The target is ribonuclease HII from Pseudomonas paraeruginosa: MQLGLDFNLVEDLVAGVDEVGRGPLCGPVVTAAVILDPSRPILGLNDSKKLSEARREALFEEIREKALAWCVARAEVEEIDRLNILHATMLAMQRAVEGLSVTPRLALIDGNRCPRLAVPSAPVVKGDSQVPAIAAASILAKVSRDREMVELDRLYPGYGMAGHKGYPTAVHLEALSRLGPTPIHRRSFAPVRELLDASVE

The starting design is a 66-residue minibinder: MSETEETMEALESILRRAIRRLMRLLKGPGGLGEEEHATVIEDISSLIKVIIQILEQLEKEHEAEQ

This is the structural model for those sequences.
Amino acid sequence: MQLGLDFNLVEDLVAGVDEVGRGPLCGPVVTAAVILDPSRPILGLNDSKKLSEARREALFEEIREKALAWCVARAEVEEIDRLNILHATMLAMQRAVEGLSVTPRLALIDGNRCPRLAVPSAPVVKGDSQVPAIAAASILAKVSRDREMVELDRLYPGYGMAGHKGYPTAVHLEALSRLGPTPIHRRSFAPVRELLDASVE
Amino acid sequence: MSETEETMEALESILRRAIRRLMRLLKGPGGLGEEEHATVIEDISSLIKVIIQILEQLEKEHEAEQ
């Protein structure tokens, strides 16, 4: 009937899941799933919104070292354009959970909607401030996406992507109007689509 | 069994395990340093609270569908 009390009682196998990058005009949406190891606790996750960049980078490394399992996943610009941002985000979250080396017993998903998963799941509004595994996922996704946007800034100079990370700031919109969209711009998003439509006319 | 009922069963199982772990942690640090012990207690307490909130919401939704 019931297994012994050793590792099964210690490990709840709860995955926390979060995304970064729904609002930007360019680049992927990035997700992460994390199962924490209670025998290797990570201090400071419950303060993740107040973190300096240096502290966030340190936690990024600590999470990857101490977590029982973690996965960073993504949906590409082409997928965002084909599916829309909502469904692309759900696909990326599904990928993050499916990529875990340990199958969770439950996935807690930041926000108000869950992807379709083979394991039980539930949404947690503002989950990154309530569930340490979601806070850890938020850090993994944020650092991963920010690093990629810095690299993309080098490939597509002149848009300011290292600073605004693809969000529709005045700097980004001015550059987009002057230089036009790049291959990493989300053609389905209104500011980009309107420029593409106007250039054809 | 509905997906809601399956989710509620998973949550209840995890809740029971989390409460047992919390009670064990309250008896002693189990090899953790003082700050680590306090952190784990805070983390599991937060998980318990969230699970209870989700179960309450799912129970309301399940009754409305009956």
């Amino acid at each position: 009937m019931q297994l012994g009390l050793d590792f099964n009682l210690v490990e709840d196998l709860v995955a926390g899941v979060d995304e970064v990058g729904r609002g930007p005009l360019c680049g992927p949406v990035v997700t992460a799933a994390v199962i924490l190891d209670p025998s290797r606790p990570i201090l400071g996750l419950n303060d993740s919104k107040k973190l300096s960049e240096a502290r966030r980078e340190a936690l990024f490394e600590e999470i990857r070292e101490k977590a029982l399992a973690w996965c960073v996943a993504r949906a590409e610009v082409e997928e965002i354009d084909r599916l829309n941002i909502l469904h692309a985000t759900m696909l990326a979250m599904q990928r993050a959970v499916e990529g875990l080396s340990v199958t969770p017993r439950l996935a807690l998903i930041d926000g108000n909607r869950c992807p379709r998963l083979a394991v039980p799941s539930a949404p947690v509004v503002k989950g990154d401030s309530q569930v340490p595994a979601i806070a850890a996922a938020s850090i993994l996704a944020k650092v991963s996406r920010d690093r990629e946007m810095v690299e993309l800034d080098r490939l597509y100079p002149g848009y300011g992507m290292a600073g605004h990370k693809g969000y529709p700031t005045a700097v980004h919109l001015e550059a987009l109007s002057r230089l036009g969209p790049t291959p990493i711009h989300r053609r389905s998003f209104a500011p980009v689509r309107e420029l593409l439509d106007a250039s054809v006319e | 069994m509905s997906e809601t009922e399956e989710t509620m069963e998973a949550l209840e199982s995890i809740l029971r395990r989390a409460i047992r772990r919390l009670m064990r942690l309250l008896k002693g640090p189990g090899g953790l340093g003082e700050e680590e012990h306090a952190t784990v207690i805070e983390d599991i307490s937060s998980l318990i609270k969230v699970i209870i909130q989700i179960l309450e919401q799912l129970e309301k939704e399940h009754e409305a569908e009956q």

Binder helix 1 lies against target V14, L106 and P120, beside the charged D12 and R105. The binder's loop and helix 2 follow target P41, L43 and P132 toward V124 and A122. All structures and outcomes here come from computation, not experiment. Each design modifies the current lead, and its substitutions carry forward only if it becomes the lead.

Is I14V with R17A likely to harm binding?

Prediction: No, it is likely very beneficial, and this design becomes the current lead. Binder R17 sits near the equally positive target R105. Alanine removes that pairing and rests against target D12, which gains a hydrogen bond from binder S13. Binder V14 keeps isoleucine's partners. Relief of repulsion is a plausible cause, though neither substitution is tested alone.

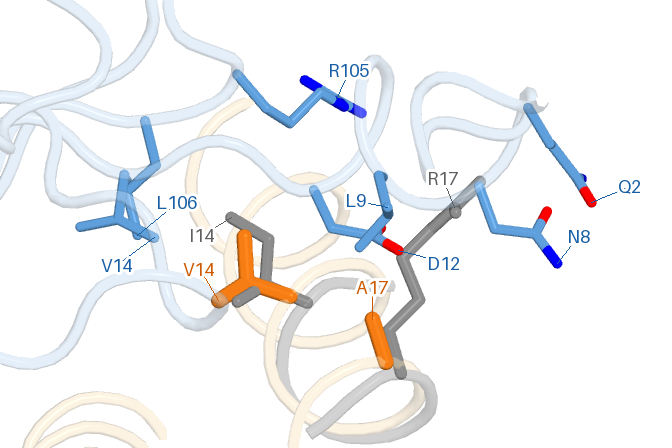
I14V and R17A near target D12, V14, R105 and L106, with old side chains gray, new ones orange and target residues blue. Here and below, any dashes link polar atoms that lie close in one sampled model; some don't hold up in repeat predictions, and the text doesn't count them.

Does the A17K, V40L variant bind more tightly than the current lead?

Prediction: No, modelled binding is weaker. Lysine adds a salt bridge to target D12 and a hydrogen bond to the target V10 backbone, but binder R20 loses its own D12 bridge, and binder A10 and V14 leave target R105. Leucine, like valine, touches target P41. New bonds may come at the expense of existing ones.

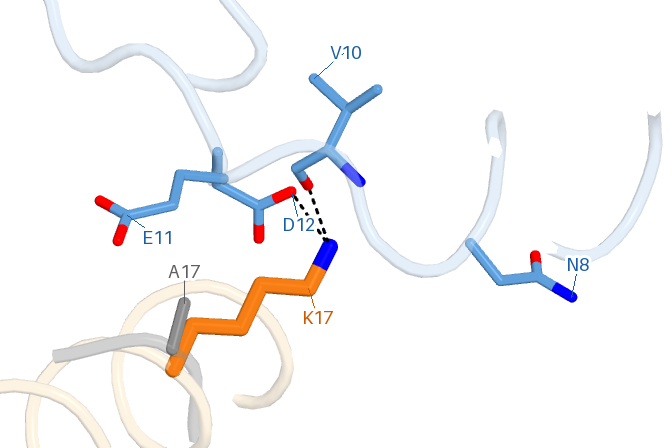
A17K near target V10, E11 and D12.

Do A17R, E35D and K49I reduce affinity for the target?

Prediction: Yes, computed affinity falls sharply. Arginine again puts positive charge beside target R105, which binder A10 and V14 no longer contact. The shorter D35 scarcely reaches target L43, while binder position 49 has no stable partner either way. Repulsion and lost packing may both contribute.

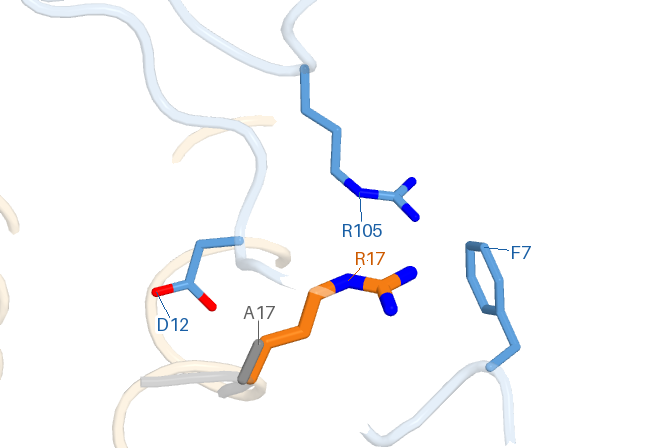
A17R near target F7, D12 and R105.

With T39Y, E42N, D43I and S46L, does the binder become less sticky?

Prediction: Yes, it is predicted to be far less sticky. Threonine only grazes target I42 and L43, whereas tyrosine lies against target L36, P38 and P132 in a shifted pose. Binder N42 bonds to the target Q130 backbone and L46 meets target V131, but I43 largely loses target P132. The bulkier face may not fit the original arrangement.

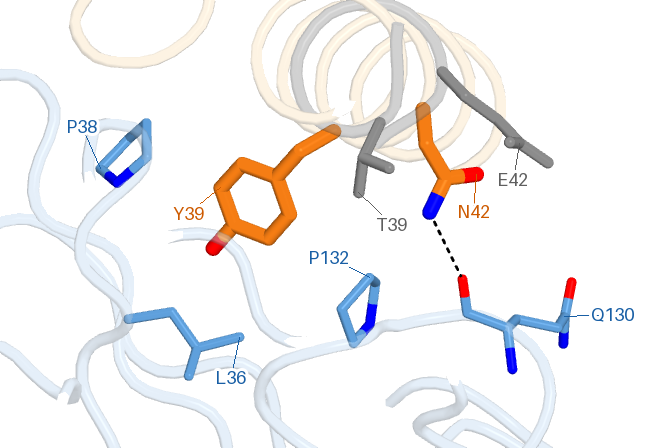
T39Y and E42N near target L36, P38, Q130 and P132, with the old binder overlaid on the new pose.

Are A10N, R21F, T39M and V40Y likely to be harmful to binding?

Prediction: Yes, likely very harmful. In the current lead, binder A10 touches target R105 and P120, R21 touches target P38, and V40 touches target P41. The variant cannot be placed reliably on the target, so contacts cannot show which substitution matters.

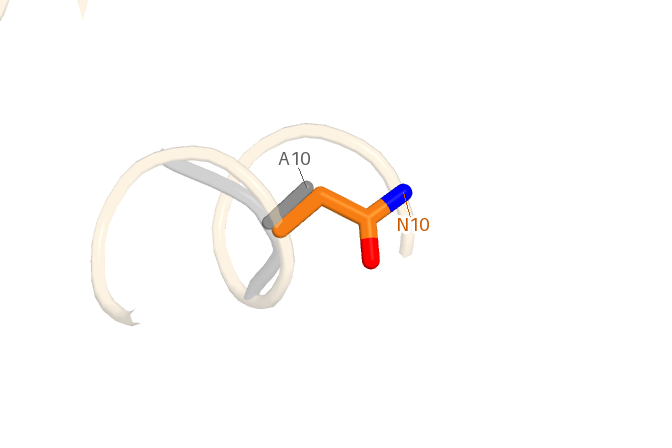
A10N, with the old binder overlaid on the new pose and no target residue near enough to draw.

Does the E12R, V40A, D43H design bind more tightly than the current lead?

Prediction: Yes, modelled binding is slightly tighter, making it the current lead. Histidine keeps aspartate's contact with target P132 and also reaches target L45. Alanine still touches target P41, now joined by binder T39, perhaps because a smaller neighbour lets the helix settle. Binder position 12 has no lasting contact before or after.

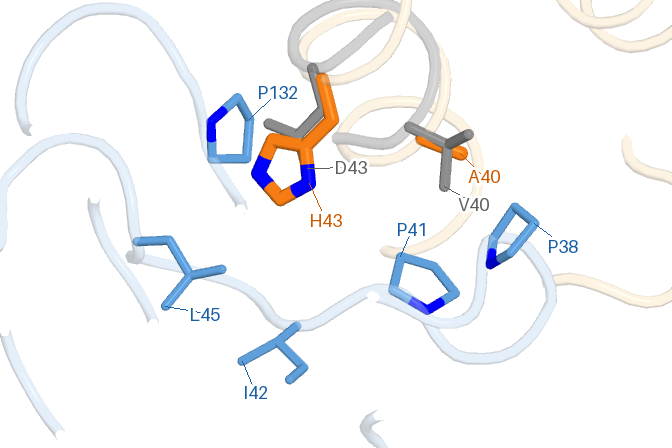
D43H and V40A near target P41, L45 and P132.

Do E9D, A17M, T39W and L47M lower the binder's affinity?

Prediction: Yes, predicted affinity decreases. Tryptophan adds target I42 and P132 to threonine's partners, but binder E36 and A40 lose target P41, suggesting that the large ring props the helix away. M47 gives up leucine's contact with target V14. Binder D9 and M17 keep their predecessors' partners.

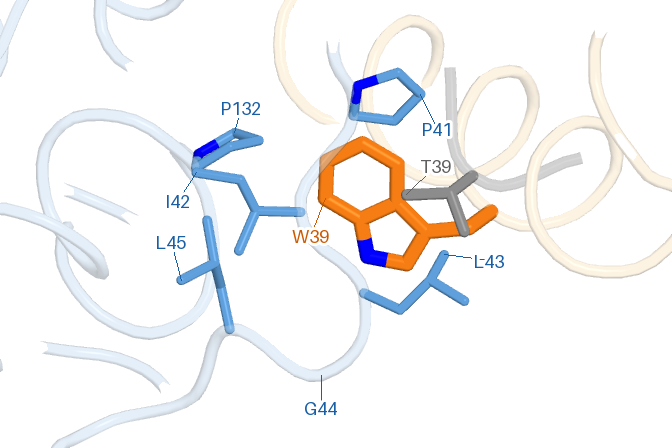
T39W near target P41, I42, L43 and P132.

Do T7S, G30H and H43F leave the binder less sticky?

Prediction: Yes, it is expected to be less sticky. Phenylalanine keeps histidine's partners and adds target L36 and I42, while H30 newly reaches target L3. However, S7 loses threonine's faint contacts, binder V14 separates from target V14 and R105, and binder T39 leaves target L43. Extra local packing seems not to repay losses elsewhere.

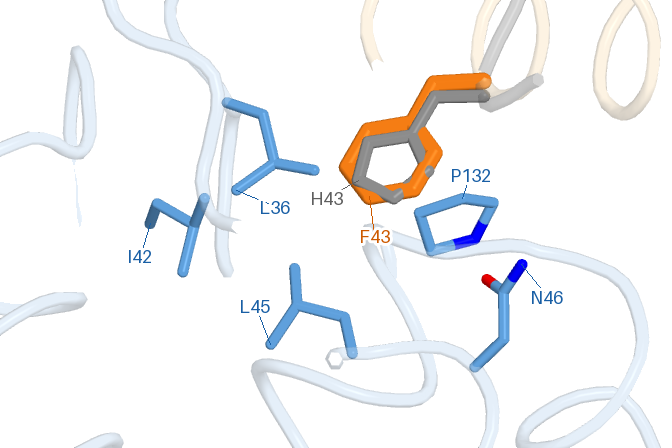
H43F near target L36, I42, L45 and P132.

Is the combination A10G, S13R, E36I and A40L likely to hurt binding?

Prediction: Yes, it is predicted to hurt greatly. Glycine loses most of alanine's contact with target P120 and generally destabilizes helices. R13 brings positive charge near target R105. I36 retains target P41, while L40 spreads onto target P38 and binder L32 loses P41. Crowding is one possible cause among several.

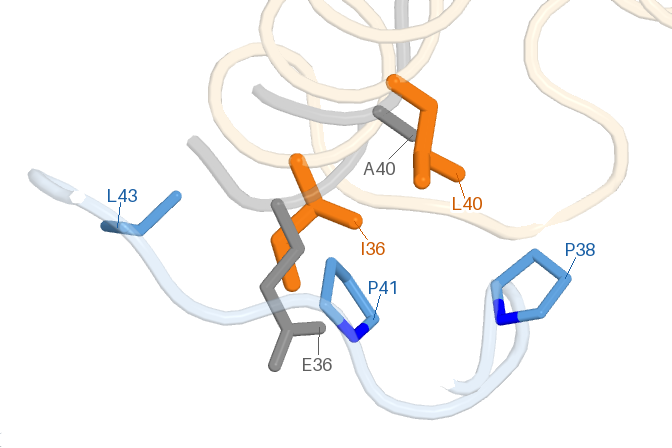
A40L and E36I near target P38, P41 and L43.

Does the E6R, Q53L variant hold the target more tightly?

Prediction: No, computed binding is essentially unchanged. Binder position 6 only brushes target P120 with either charge, and leucine loses just a glancing contact with target Q130. Both positions appear peripheral.

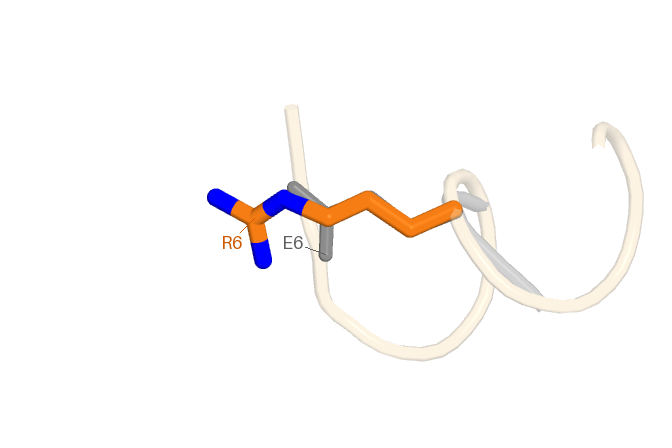
E6R, with no target residue near enough to draw.

Do L11A, R12E, S46A and I54V reduce affinity?

Prediction: No, predicted affinity rises slightly, and this design becomes the current lead. A11 gives up most of leucine's contact with target L106, but binder A10 picks up that residue, T7 meets target P120, and I51 meets target L108. V54 retains target A122, A46 remains marginal, and E12 stays off the interface. Smaller side chains may let their neighbours sit closer.

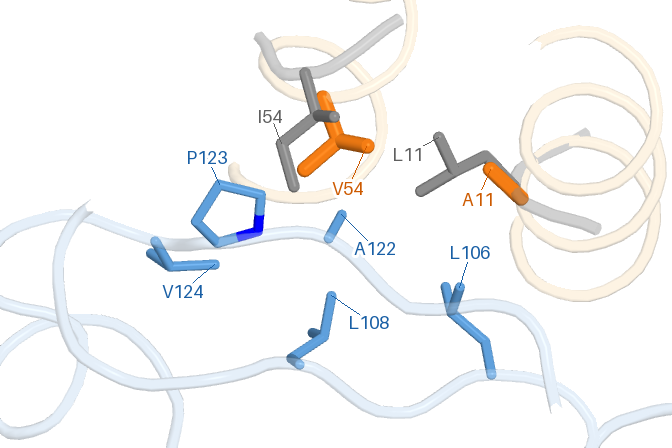
I54V and L11A near target L106, L108 and A122.

With T4I and S13E, does the binder lose stickiness?

Prediction: No, it is modelled as about equally sticky. Glutamate trades serine's hydrogen bond to target D12 for a salt bridge with target R105, while approaching the negative target E11. These effects may cancel. Binder position 4 has no regular partner in either form.

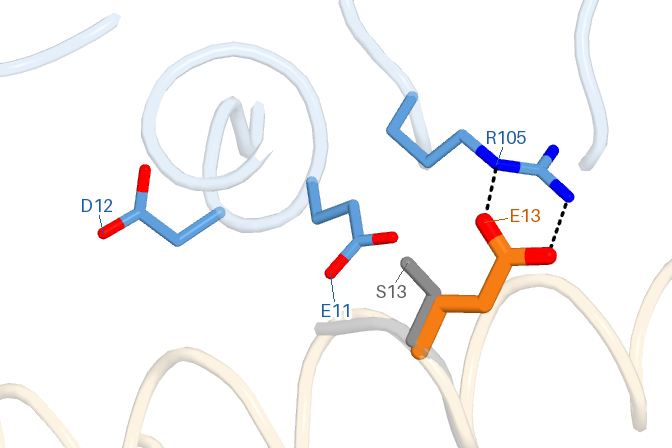
S13E near target E11, D12 and R105.

Are L32Y and A46F likely to impair binding?

Prediction: No, they are likely neutral. Tyrosine keeps leucine's contact with target P41, adds target S39 and bonds to the target P38 backbone. Phenylalanine rests on target N46 and P132, where alanine contributes little. Binder A40 loses target P41, but the contacts do not fully explain the lack of gain.

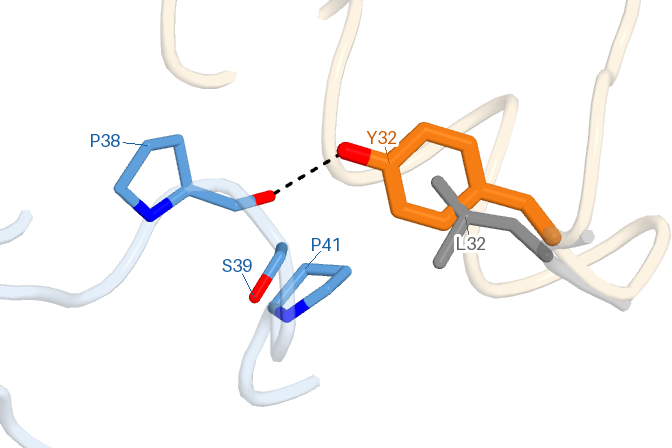
L32Y near target P38, S39 and P41.

Does the A10V, V50N variant bind more tightly than the current lead?

Prediction: No, expected binding stays about the same. Binder V10 keeps target R105 and P120 but loses target L106. N50 gives up nonpolar contact with target V124 and forms a hydrogen bond to the target Q130 backbone, which may compensate.

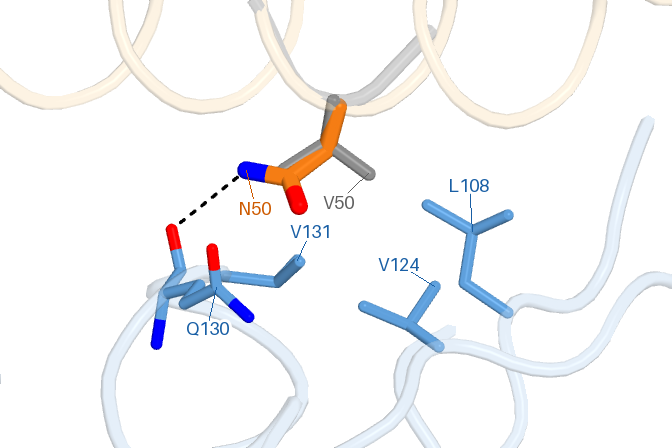
V50N near target V124, Q130 and V131.

Do T39Y, A40M, H43M and Q53H diminish affinity?

Prediction: Yes, computed affinity drops steeply. The binder shifts, and tyrosine again lies against target L36, P38 and P132, abandoning threonine's partners, target P41 and L43. M40 moves from target P41 to P38, M43 exchanges target L45 and P132 for V131, and H53 reaches target P123. Both T39Y designs change pose, which implicates tyrosine without isolating it.

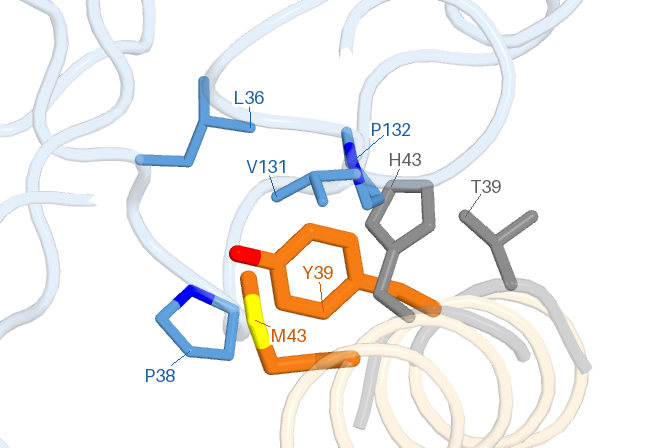
T39Y and H43M near target L36, P38, V131 and P132, with the old binder overlaid on the new pose.

With A10N and S13R, is the binder less sticky?

Prediction: No, predicted stickiness is about equal. Asparagine loses alanine's contact with target L106 but hydrogen-bonds to target R105. Arginine gives up serine's bond to target D12 and lies against R105 despite their like charges. Each substitution also appears in a much poorer design above, so its companions there may matter more.

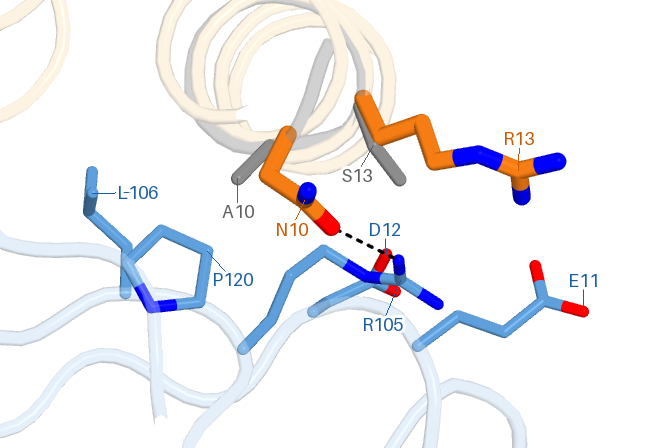
A10N and S13R near target D12, R105, L106 and P120.

Are T7H, R21A, T39I and H43S likely to harm binding?

Prediction: Yes, they are likely very harmful. In the current lead, binder R21 touches target P38 and bonds to its backbone, T7 meets target P120, and T39 and H43 cover target P41, L43, L45 and P132. No dependable bound structure emerges for the variant. The other design with this problem also replaces binder R21 and T39, hinting that one or both help position the binder.

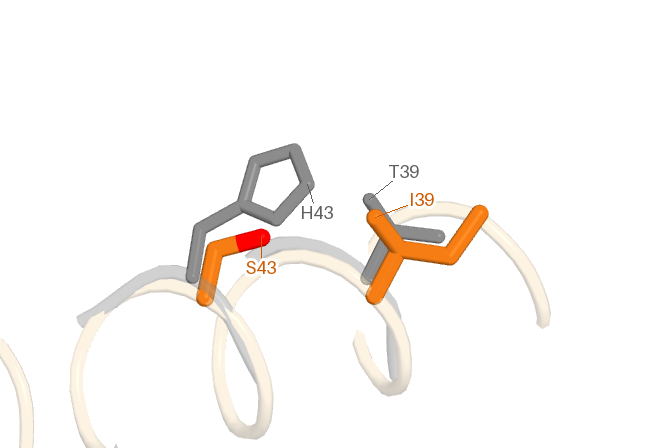
H43S and T39I, with the old binder overlaid on the new pose and no target residue near enough to draw.

Does the R16E, L32F, E42Q, H43D design bind more tightly?

Prediction: No, modelled binding hardly changes. Aspartate keeps target P132 but loses target L45, and Q42 loses glutamate's hydrogen bond to target N46. Phenylalanine adds target S39 alongside P41, possibly offsetting this. Binder position 16 stays off the interface.

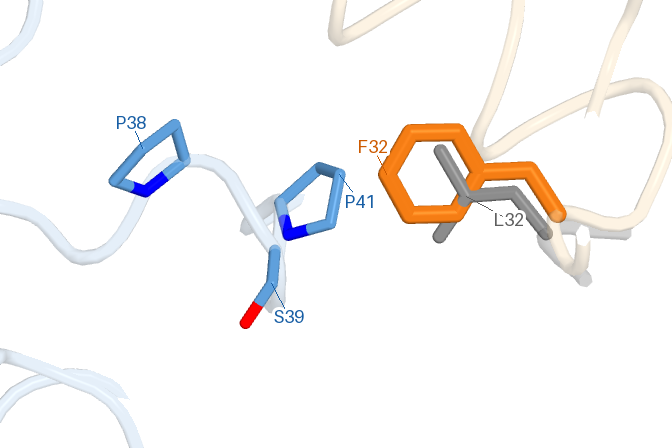
L32F near target P38, S39 and P41.

The best design overall carries L11A, I14V, R17A, V40A, D43H, S46A and I54V, with position 12 back at its original glutamate. It has a confidently modelled interface and is predicted to bind far better than the start.

Its sequence is: MSETEETMEAAESVLRAAIRRLMRLLKGPGGLGEEEHATAIEHISALIKVIIQVLEQLEKEHEAEQ

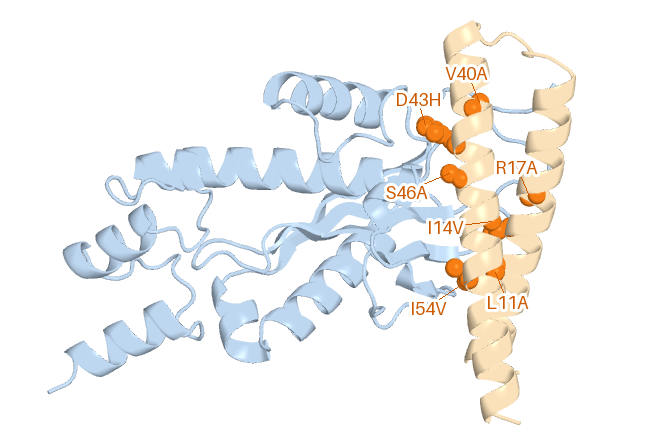
The whole final complex, with the target pale blue, the binder pale orange and side chains that differ from the start as orange spheres.

The predictions favor compact side chains along the binder's contact face, though substitutions come in groups, so individual preferences are inferences. On helix 1, A10 and V14 cover the patch around target R105 and L106, while S13 and A17 meet target D12. Designs with arginine, lysine or methionine at binder position 17 all fare worse. Binder R21, which reaches the target P38 backbone, appears worth keeping.

On helix 2, the predictions favor T39 and a small A40 against target P41, with histidine or aspartate at 43 against target P132. Nonpolar binder L47, V50, I51 and V54 extend the interface over the target's strands. Binder positions 13, 32, 46 and 50 tolerate some variety. What the predictions discourage is a long side chain at 17, extra bulk at 39 or 40, and a strongly hydrophobic residue at 43, even where these add contacts of their own.